The site on this CoA-binding domain-containing protein posed a mixed chemical problem. Formed mostly by loops, it placed a phenylalanine and several prolines among acidic and basic side chains, so a binder had to cover nonpolar surface while accommodating charges of both signs. The binder was a 118-residue nanobody, and both chains were numbered sequentially, without an antibody numbering scheme.

Target sequence: MRSAQQLLADANVIAVVGASREPYKPSHTVPLQMLRHGWRIIPVNPFVDEIFGVPTVPTLADLTEPVDLVTIFRPSRDAVEIVRQAAAIKAPAVWLQSGIASTEAKRIAEEAGMDYVQDRCMAVERAVAQLTKLP

Starting nanobody: EVQLVESGGGLVQPGGSLTLSCAASGFTISGADLAWYRQAPGKKRELVAGVLKYGSTDYMDSVKGRFTISRDNAKNSVYLQMNSLRAEDTAVYYCAAFIYSYGPKKYWGQGTLVTVSS

Co-folded model of the target and the binder:
Amino acid sequence: MRSAQQLLADANVIAVVGASREPYKPSHTVPLQMLRHGWRIIPVNPFVDEIFGVPTVPTLADLTEPVDLVTIFRPSRDAVEIVRQAAAIKAPAVWLQSGIASTEAKRIAEEAGMDYVQDRCMAVERAVAQLTKLP
Amino acid sequence: EVQLVESGGGLVQPGGSLTLSCAASGFTISGADLAWYRQAPGKKRELVAGVLKYGSTDYMDSVKGRFTISRDNAKNSVYLQMNSLRAEDTAVYYCAAFIYSYGPKKYWGQGTLVTVSS
Repeated sequence: MRSAQQLLADANVIAVVGASREPYKPSHTVPLQMLRHGWRIIPVNPFVDEIFGVPTVPTLADLTEPVDLVTIFRPSRDAVEIVRQAAAIKAPAVWLQSGIASTEAKRIAEEAGMDYVQDRCMAVERAVAQLTKLP
Repeated sequence: EVQLVESGGGLVQPGGSLTLSCAASGFTISGADLAWYRQAPGKKRELVAGVLKYGSTDYMDSVKGRFTISRDNAKNSVYLQMNSLRAEDTAVYYCAAFIYSYGPKKYWGQGTLVTVSS
């Protein structure tokens, strides 16, 4: 089981489930910070076609490339289904953002062999570890 | 054949209320994410409200507290309750569905016109 900061250090492509166009929400600002520090970000949102200038996909099943990490901004009650979708696409890790936690989602992720993080802000962990993917 | 049929649009005074309905056929809405979009003349179509298949909702900021999206899986229908209507809410409103098993395509209704005018 990799730590939160090891996951970020290893990951290059991050799918963001529950990404938002609303510029003040963490589901916008956190992925945008990661994008600005050189991660490839794929926003997953069924309602809008583009977020921070990047085309969306409606669901994890619609991804056209492998991802290294799935991060989740949906409420805890949605986490189980999203972790099942992440397992179905063989994602190596899932990360539930601040305030999002589920004992059942954790169990499903671990049974599928995925690394699991919950209740942590990805932008904070990046900044604390001073990680970047910029040349 | 997937179909979405909106109803409930019309002329209403500022401050008034309308309920939009969208009847779905050709699929079961319980497996879909559903949304209402609107398009005012000369503007791009924009998301108004969405409801995920598991019940979580999202609203554009200008309608929060005034509009409520809901689904009735038993009637295979989705609704938009619009209260405290304003002139800027004038638009054609479209029901849309995203059906996970059918891929990335959104399915659209024909639209229903809402006019808010004194």

All structures and binding outcomes were computed, and none was measured. In the starting model, binder residues D33, A35, Y37, L47 and L52 surrounded target F47. The CDR2 loop also made polar contacts with target K25, R74, R77, D78 and E81, while CDR3 reached target P46, D49, P58 and T59. Each round compared a variant with the incumbent, the best design up to that point.

In round 1, S56F was disfavored by the calculation and was dropped. The CDR2 serine had formed hydrogen bonds with target R74, R77 and D78, whereas the variant could not be placed on the target with confidence. Phenylalanine has no hydroxyl, and its bulky nonpolar ring was probably a poor match for this charged patch.

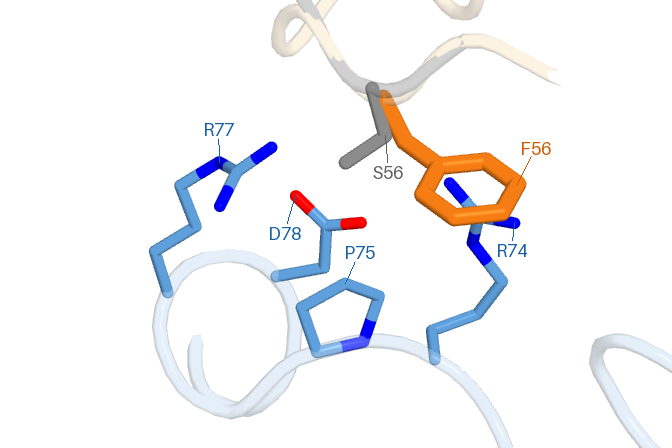
S56F laid onto the earlier pose, with the old side chain in gray, the new one in orange, and target R74, P75, R77 and D78 in blue. Only one of the repeated predictions is pictured each time, with dashes for its possible hydrogen bonds; only those that persist from model to model count as bonds in the text.

Round 2 tested L52Y, which gave a better predicted binder and became the incumbent. The leucine, in CDR2, had rested against target F47 and R74. Tyrosine kept both contacts and extended to target P46, while binder Y54 gained contact with target D78. A flat aromatic ring can lie against proline, phenylalanine and arginine alike, which may explain the gain.

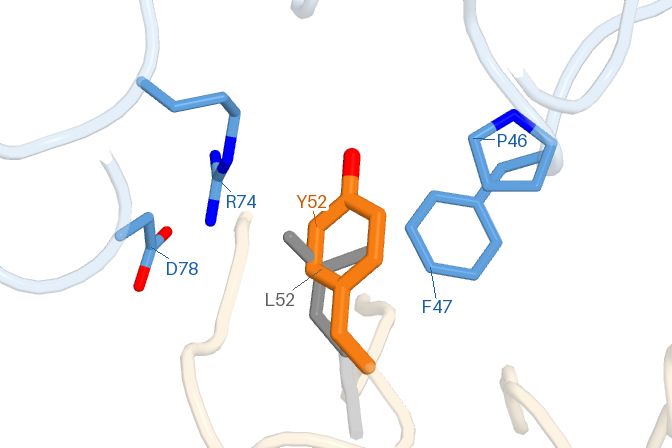
L52Y with target P46, F47, R74 and D78.

G50M, in round 3, was predicted to be strongly deleterious and was rejected. This CDR2 glycine had only grazed target F47, and no reliable pose emerged with methionine. The slight contact did not necessarily signal room to fill, since the absence of a side chain may have been what let the target's ring settle against the binder.

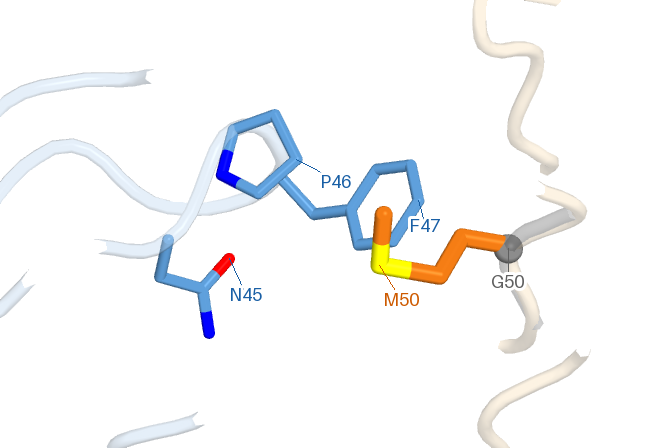
G50M superimposed on the earlier pose, beside target N45, P46 and F47.

In round 4, Y54H was predicted to be neutral, and the incumbent stood. The CDR2 tyrosine had lain against target D78 and E81, whereas histidine touched only E81 and formed a hydrogen bond with it. Elsewhere, binder F98 gained contact with target P58, and binder P104 lost contact with target D62. These gains and losses appeared to offset one another.

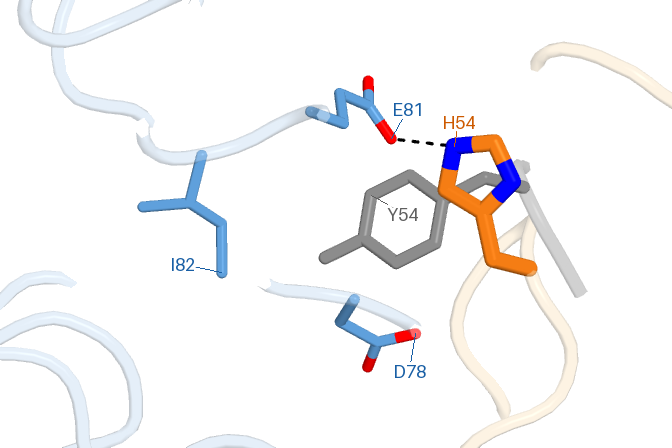
Y54H with target D78, E81 and I82.

The calculation strongly disfavored K106F in round 5, so the lysine stayed. This CDR3 residue had formed a salt bridge with target D49, and the variant's position on the target was uncertain. Exchanging a flexible, positively charged side chain for a rigid nonpolar ring would leave that aspartate without its partner, a plausible source of the penalty.

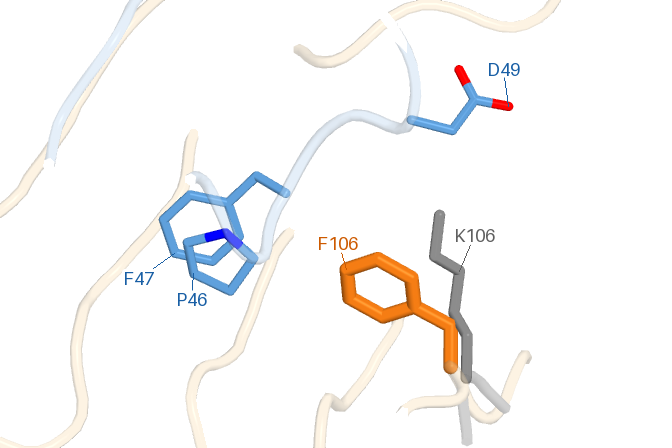
K106F with target P46, F47 and D49.

Round 6 introduced F98I, which was computed to be highly favorable and joined L52Y in the incumbent. The CDR3 phenylalanine had contacted target P46 and F47. Isoleucine touched only F47, while nearby binder Y100 gained contact with target P58. The smaller, branched side chain may have let the loop sit more comfortably while remaining hydrophobic, although the contacts alone did not explain so large an effect.

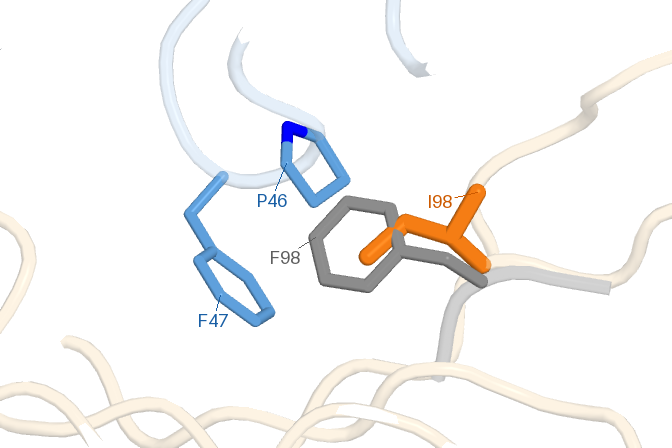
F98I with target P46 and F47.

Y54S was predicted to be beneficial in round 7, making L52Y/Y54S/F98I the incumbent. Where tyrosine had leaned on target D78 and E81, serine formed a hydrogen bond with D78. The surroundings shifted as well. Binder L47 gained contact with target V48, binder S56 exchanged a hydrogen bond to target R74 for one to R77, and binder D58 regained the salt bridge with target K25 seen in the starting model. Binder D33 lost contact with target P46, and the backbone of binder T57 lost a hydrogen bond to target R74. Because histidine had also offered a hydrogen bond here without a predicted gain, the small size of serine may have mattered, although the two were tested on different incumbents.

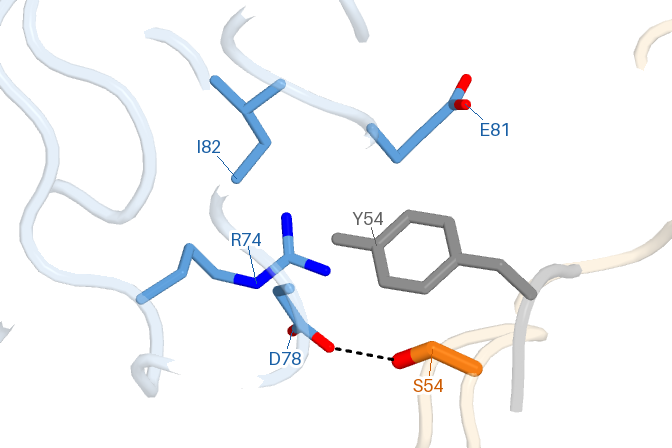
Y54S with target R74, D78, E81 and I82.

In round 8, D58S was predicted to be harmless but offered no advantage and was not kept. The CDR2 aspartate's salt bridge with target K25 gave way to a marginal contact from serine. Ion pairs can contribute little once the cost of removing water from both charges is paid, which may have been the case here.

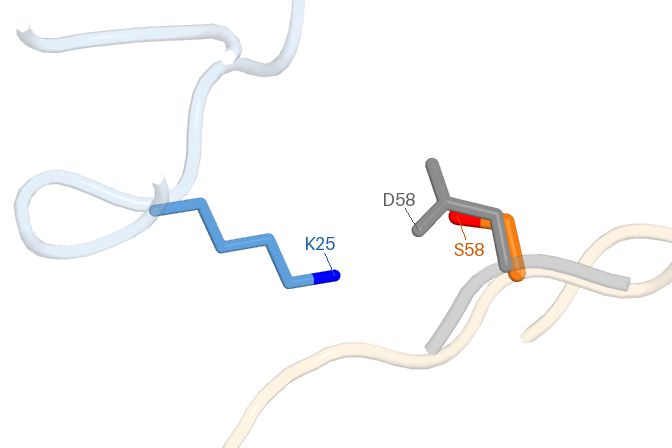
D58S with target K25.

P104L gave a poorer predicted binder in round 9 and was discarded. The CDR3 proline had sat against target P58 and D62, whereas leucine made no consistent contact with the target. A new backbone hydrogen bond between binder S54 and target R77, and contact between binder I98 and target P46, did not compensate. Proline probably supplied both a compact packing surface and a restraint on the loop's shape.

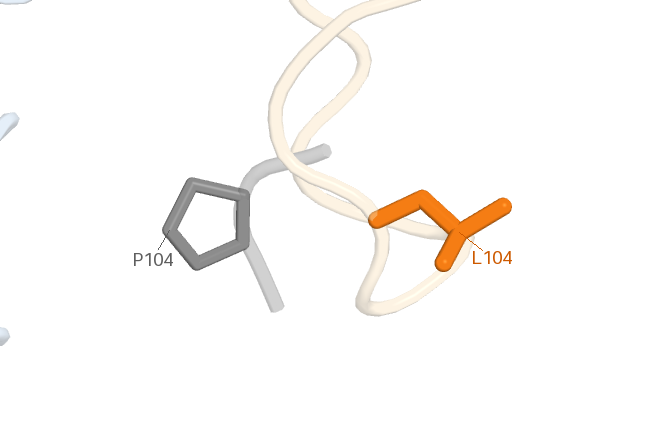
P104L with the old binder laid onto the new pose and no target residue near enough to be drawn.

Round 10 tested A35L, which was computed to be highly unfavorable and was not retained. The CDR1 alanine had packed against target F47, and the variant yielded no dependable arrangement of the complex. Both side chains are nonpolar, so size was the likely problem: leucine may have occupied space needed by the target's ring.

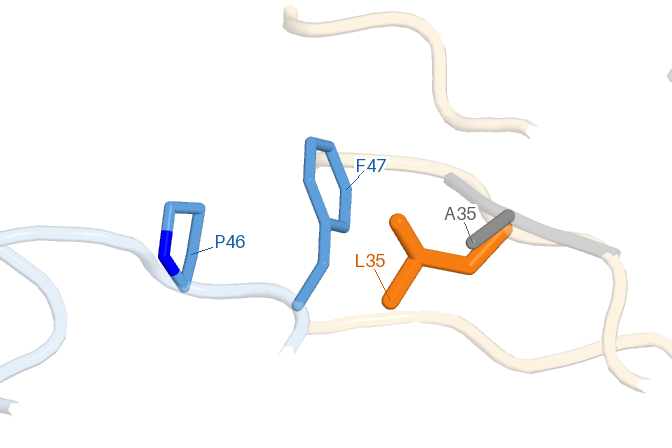
A35L superimposed on the earlier pose, beside target P46 and F47.

In round 11, S56R was predicted to be very harmful, and the serine remained. It had touched target P75 and formed hydrogen bonds with R77 and D78. Arginine only brushed target R74, R77 and D78, and the backbone hydrogen bond between binder Y59 and target K25 disappeared. Repulsion from the target arginines may have contributed, but the result with uncharged phenylalanine suggested a broader need for a small polar side chain.

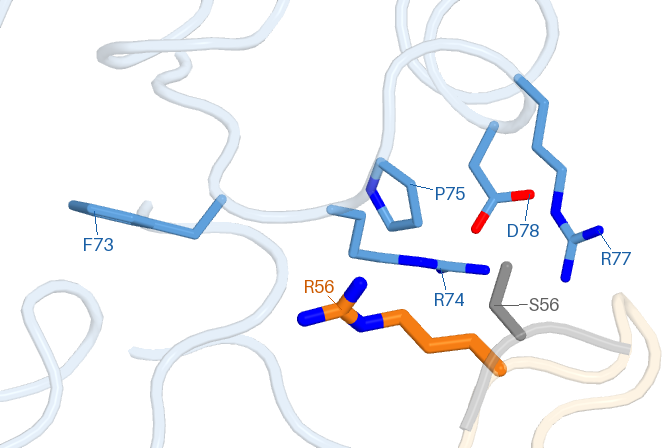
S56R with target F73, R74, P75, R77 and D78.

The calculation neither favored nor disfavored I99D in round 12, leaving the incumbent in place. Neither isoleucine nor aspartate maintained contact with the target at this CDR3 position. Although it lay between two interface residues, the side chain probably pointed away, which would explain its tolerance of a switch from nonpolar to charged.

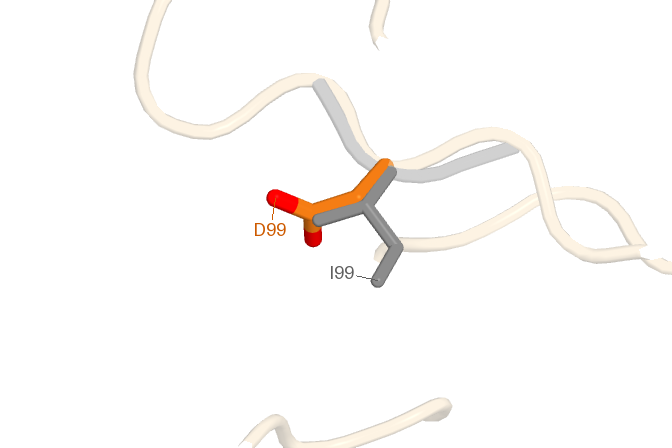
I99D, with no target residue close enough to be shown.

Y59E, in round 13, was predicted to be neutral and was not adopted. Tyrosine and glutamate at this CDR2 position both made a backbone hydrogen bond with target K25. A main-chain interaction can survive replacement of the side chain, and the added negative charge formed no salt bridge with the lysine.

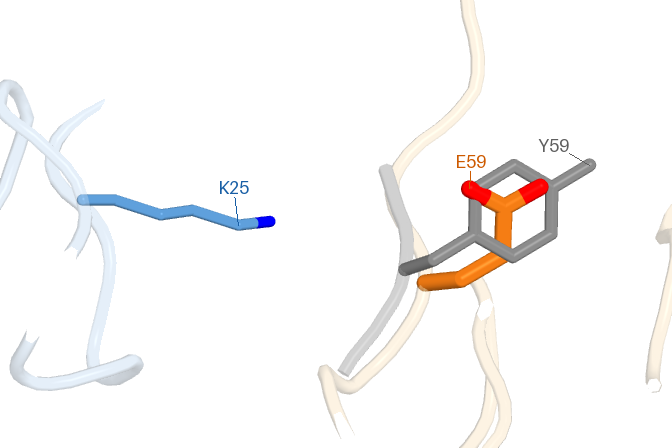
Y59E with target K25.

In round 14, G50R produced a much poorer predicted binder and was rejected. Arginine packed against target F47, which glycine had scarcely reached, and binder I98 gained contact with target P46 while binder Y52 lost it. Added contact was therefore no guarantee of a better fit. With methionine and arginine both strongly disfavored despite their different chemistry, crowding around target F47 was the simplest interpretation.

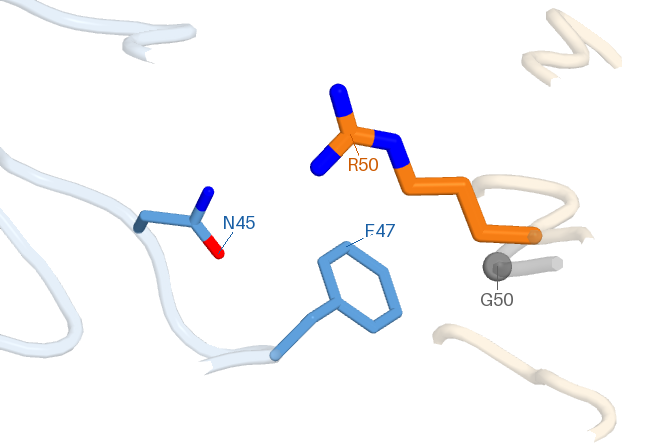
G50R with target N45 and F47.

S101G was predicted to be harmless in round 15 but did not displace the incumbent. Neither serine nor glycine engaged the target consistently from this part of CDR3. Losing the hydroxyl and allowing more backbone freedom apparently mattered little there.

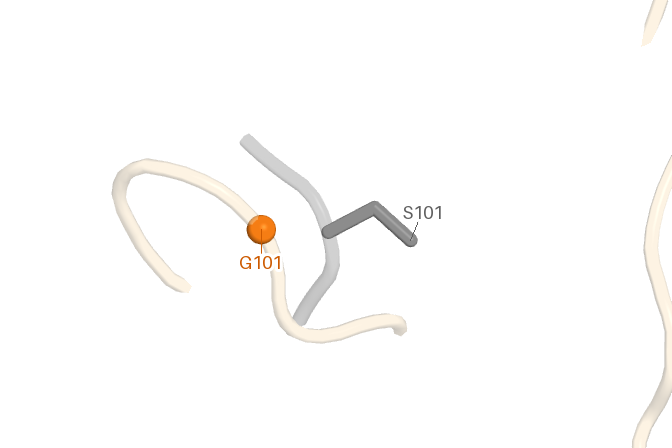
S101G, with no target residue within drawing range.

The best design overall was L52Y/Y54S/F98I, a much better predicted binder than the starting nanobody, with a confidently modelled interface.

Final nanobody: EVQLVESGGGLVQPGGSLTLSCAASGFTISGADLAWYRQAPGKKRELVAGVYKSGSTDYMDSVKGRFTISRDNAKNSVYLQMNSLRAEDTAVYYCAAIIYSYGPKKYWGQGTLVTVSS

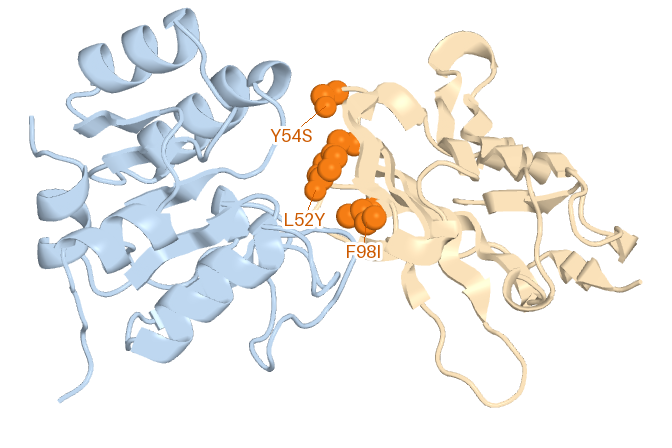
The whole final complex, with the target in pale blue, the binder in pale orange and the side chains changed by L52Y/Y54S/F98I as orange spheres.

Taken together, the predictions favored a close but uncrowded fit around target F47. Binder D33, A35, L47, Y52 and I98 packed against that residue, while binder Y37 formed a hydrogen bond with its backbone. The preferred arrangement kept alanine at binder position 35 and glycine at 50, with an aromatic tyrosine at 52 and a compact, hydrophobic isoleucine at 98. Opposite target R77 and D78, the calculation preferred small hydrogen-bonding side chains, namely serines at binder positions 54 and 56. In CDR3, it favored keeping P104 against target P58 and D62, and keeping K106, which paired with target D49 earlier in the series and bonded to the backbone of target F47 in the final model.

Binder positions 58, 59, 99 and 101 each tolerated the one change tried, without predicted benefit. The changes to avoid, according to the predictions, were added bulk at binder positions 35, 50 and 56, leucine in place of P104, and a nonpolar ring in place of K106.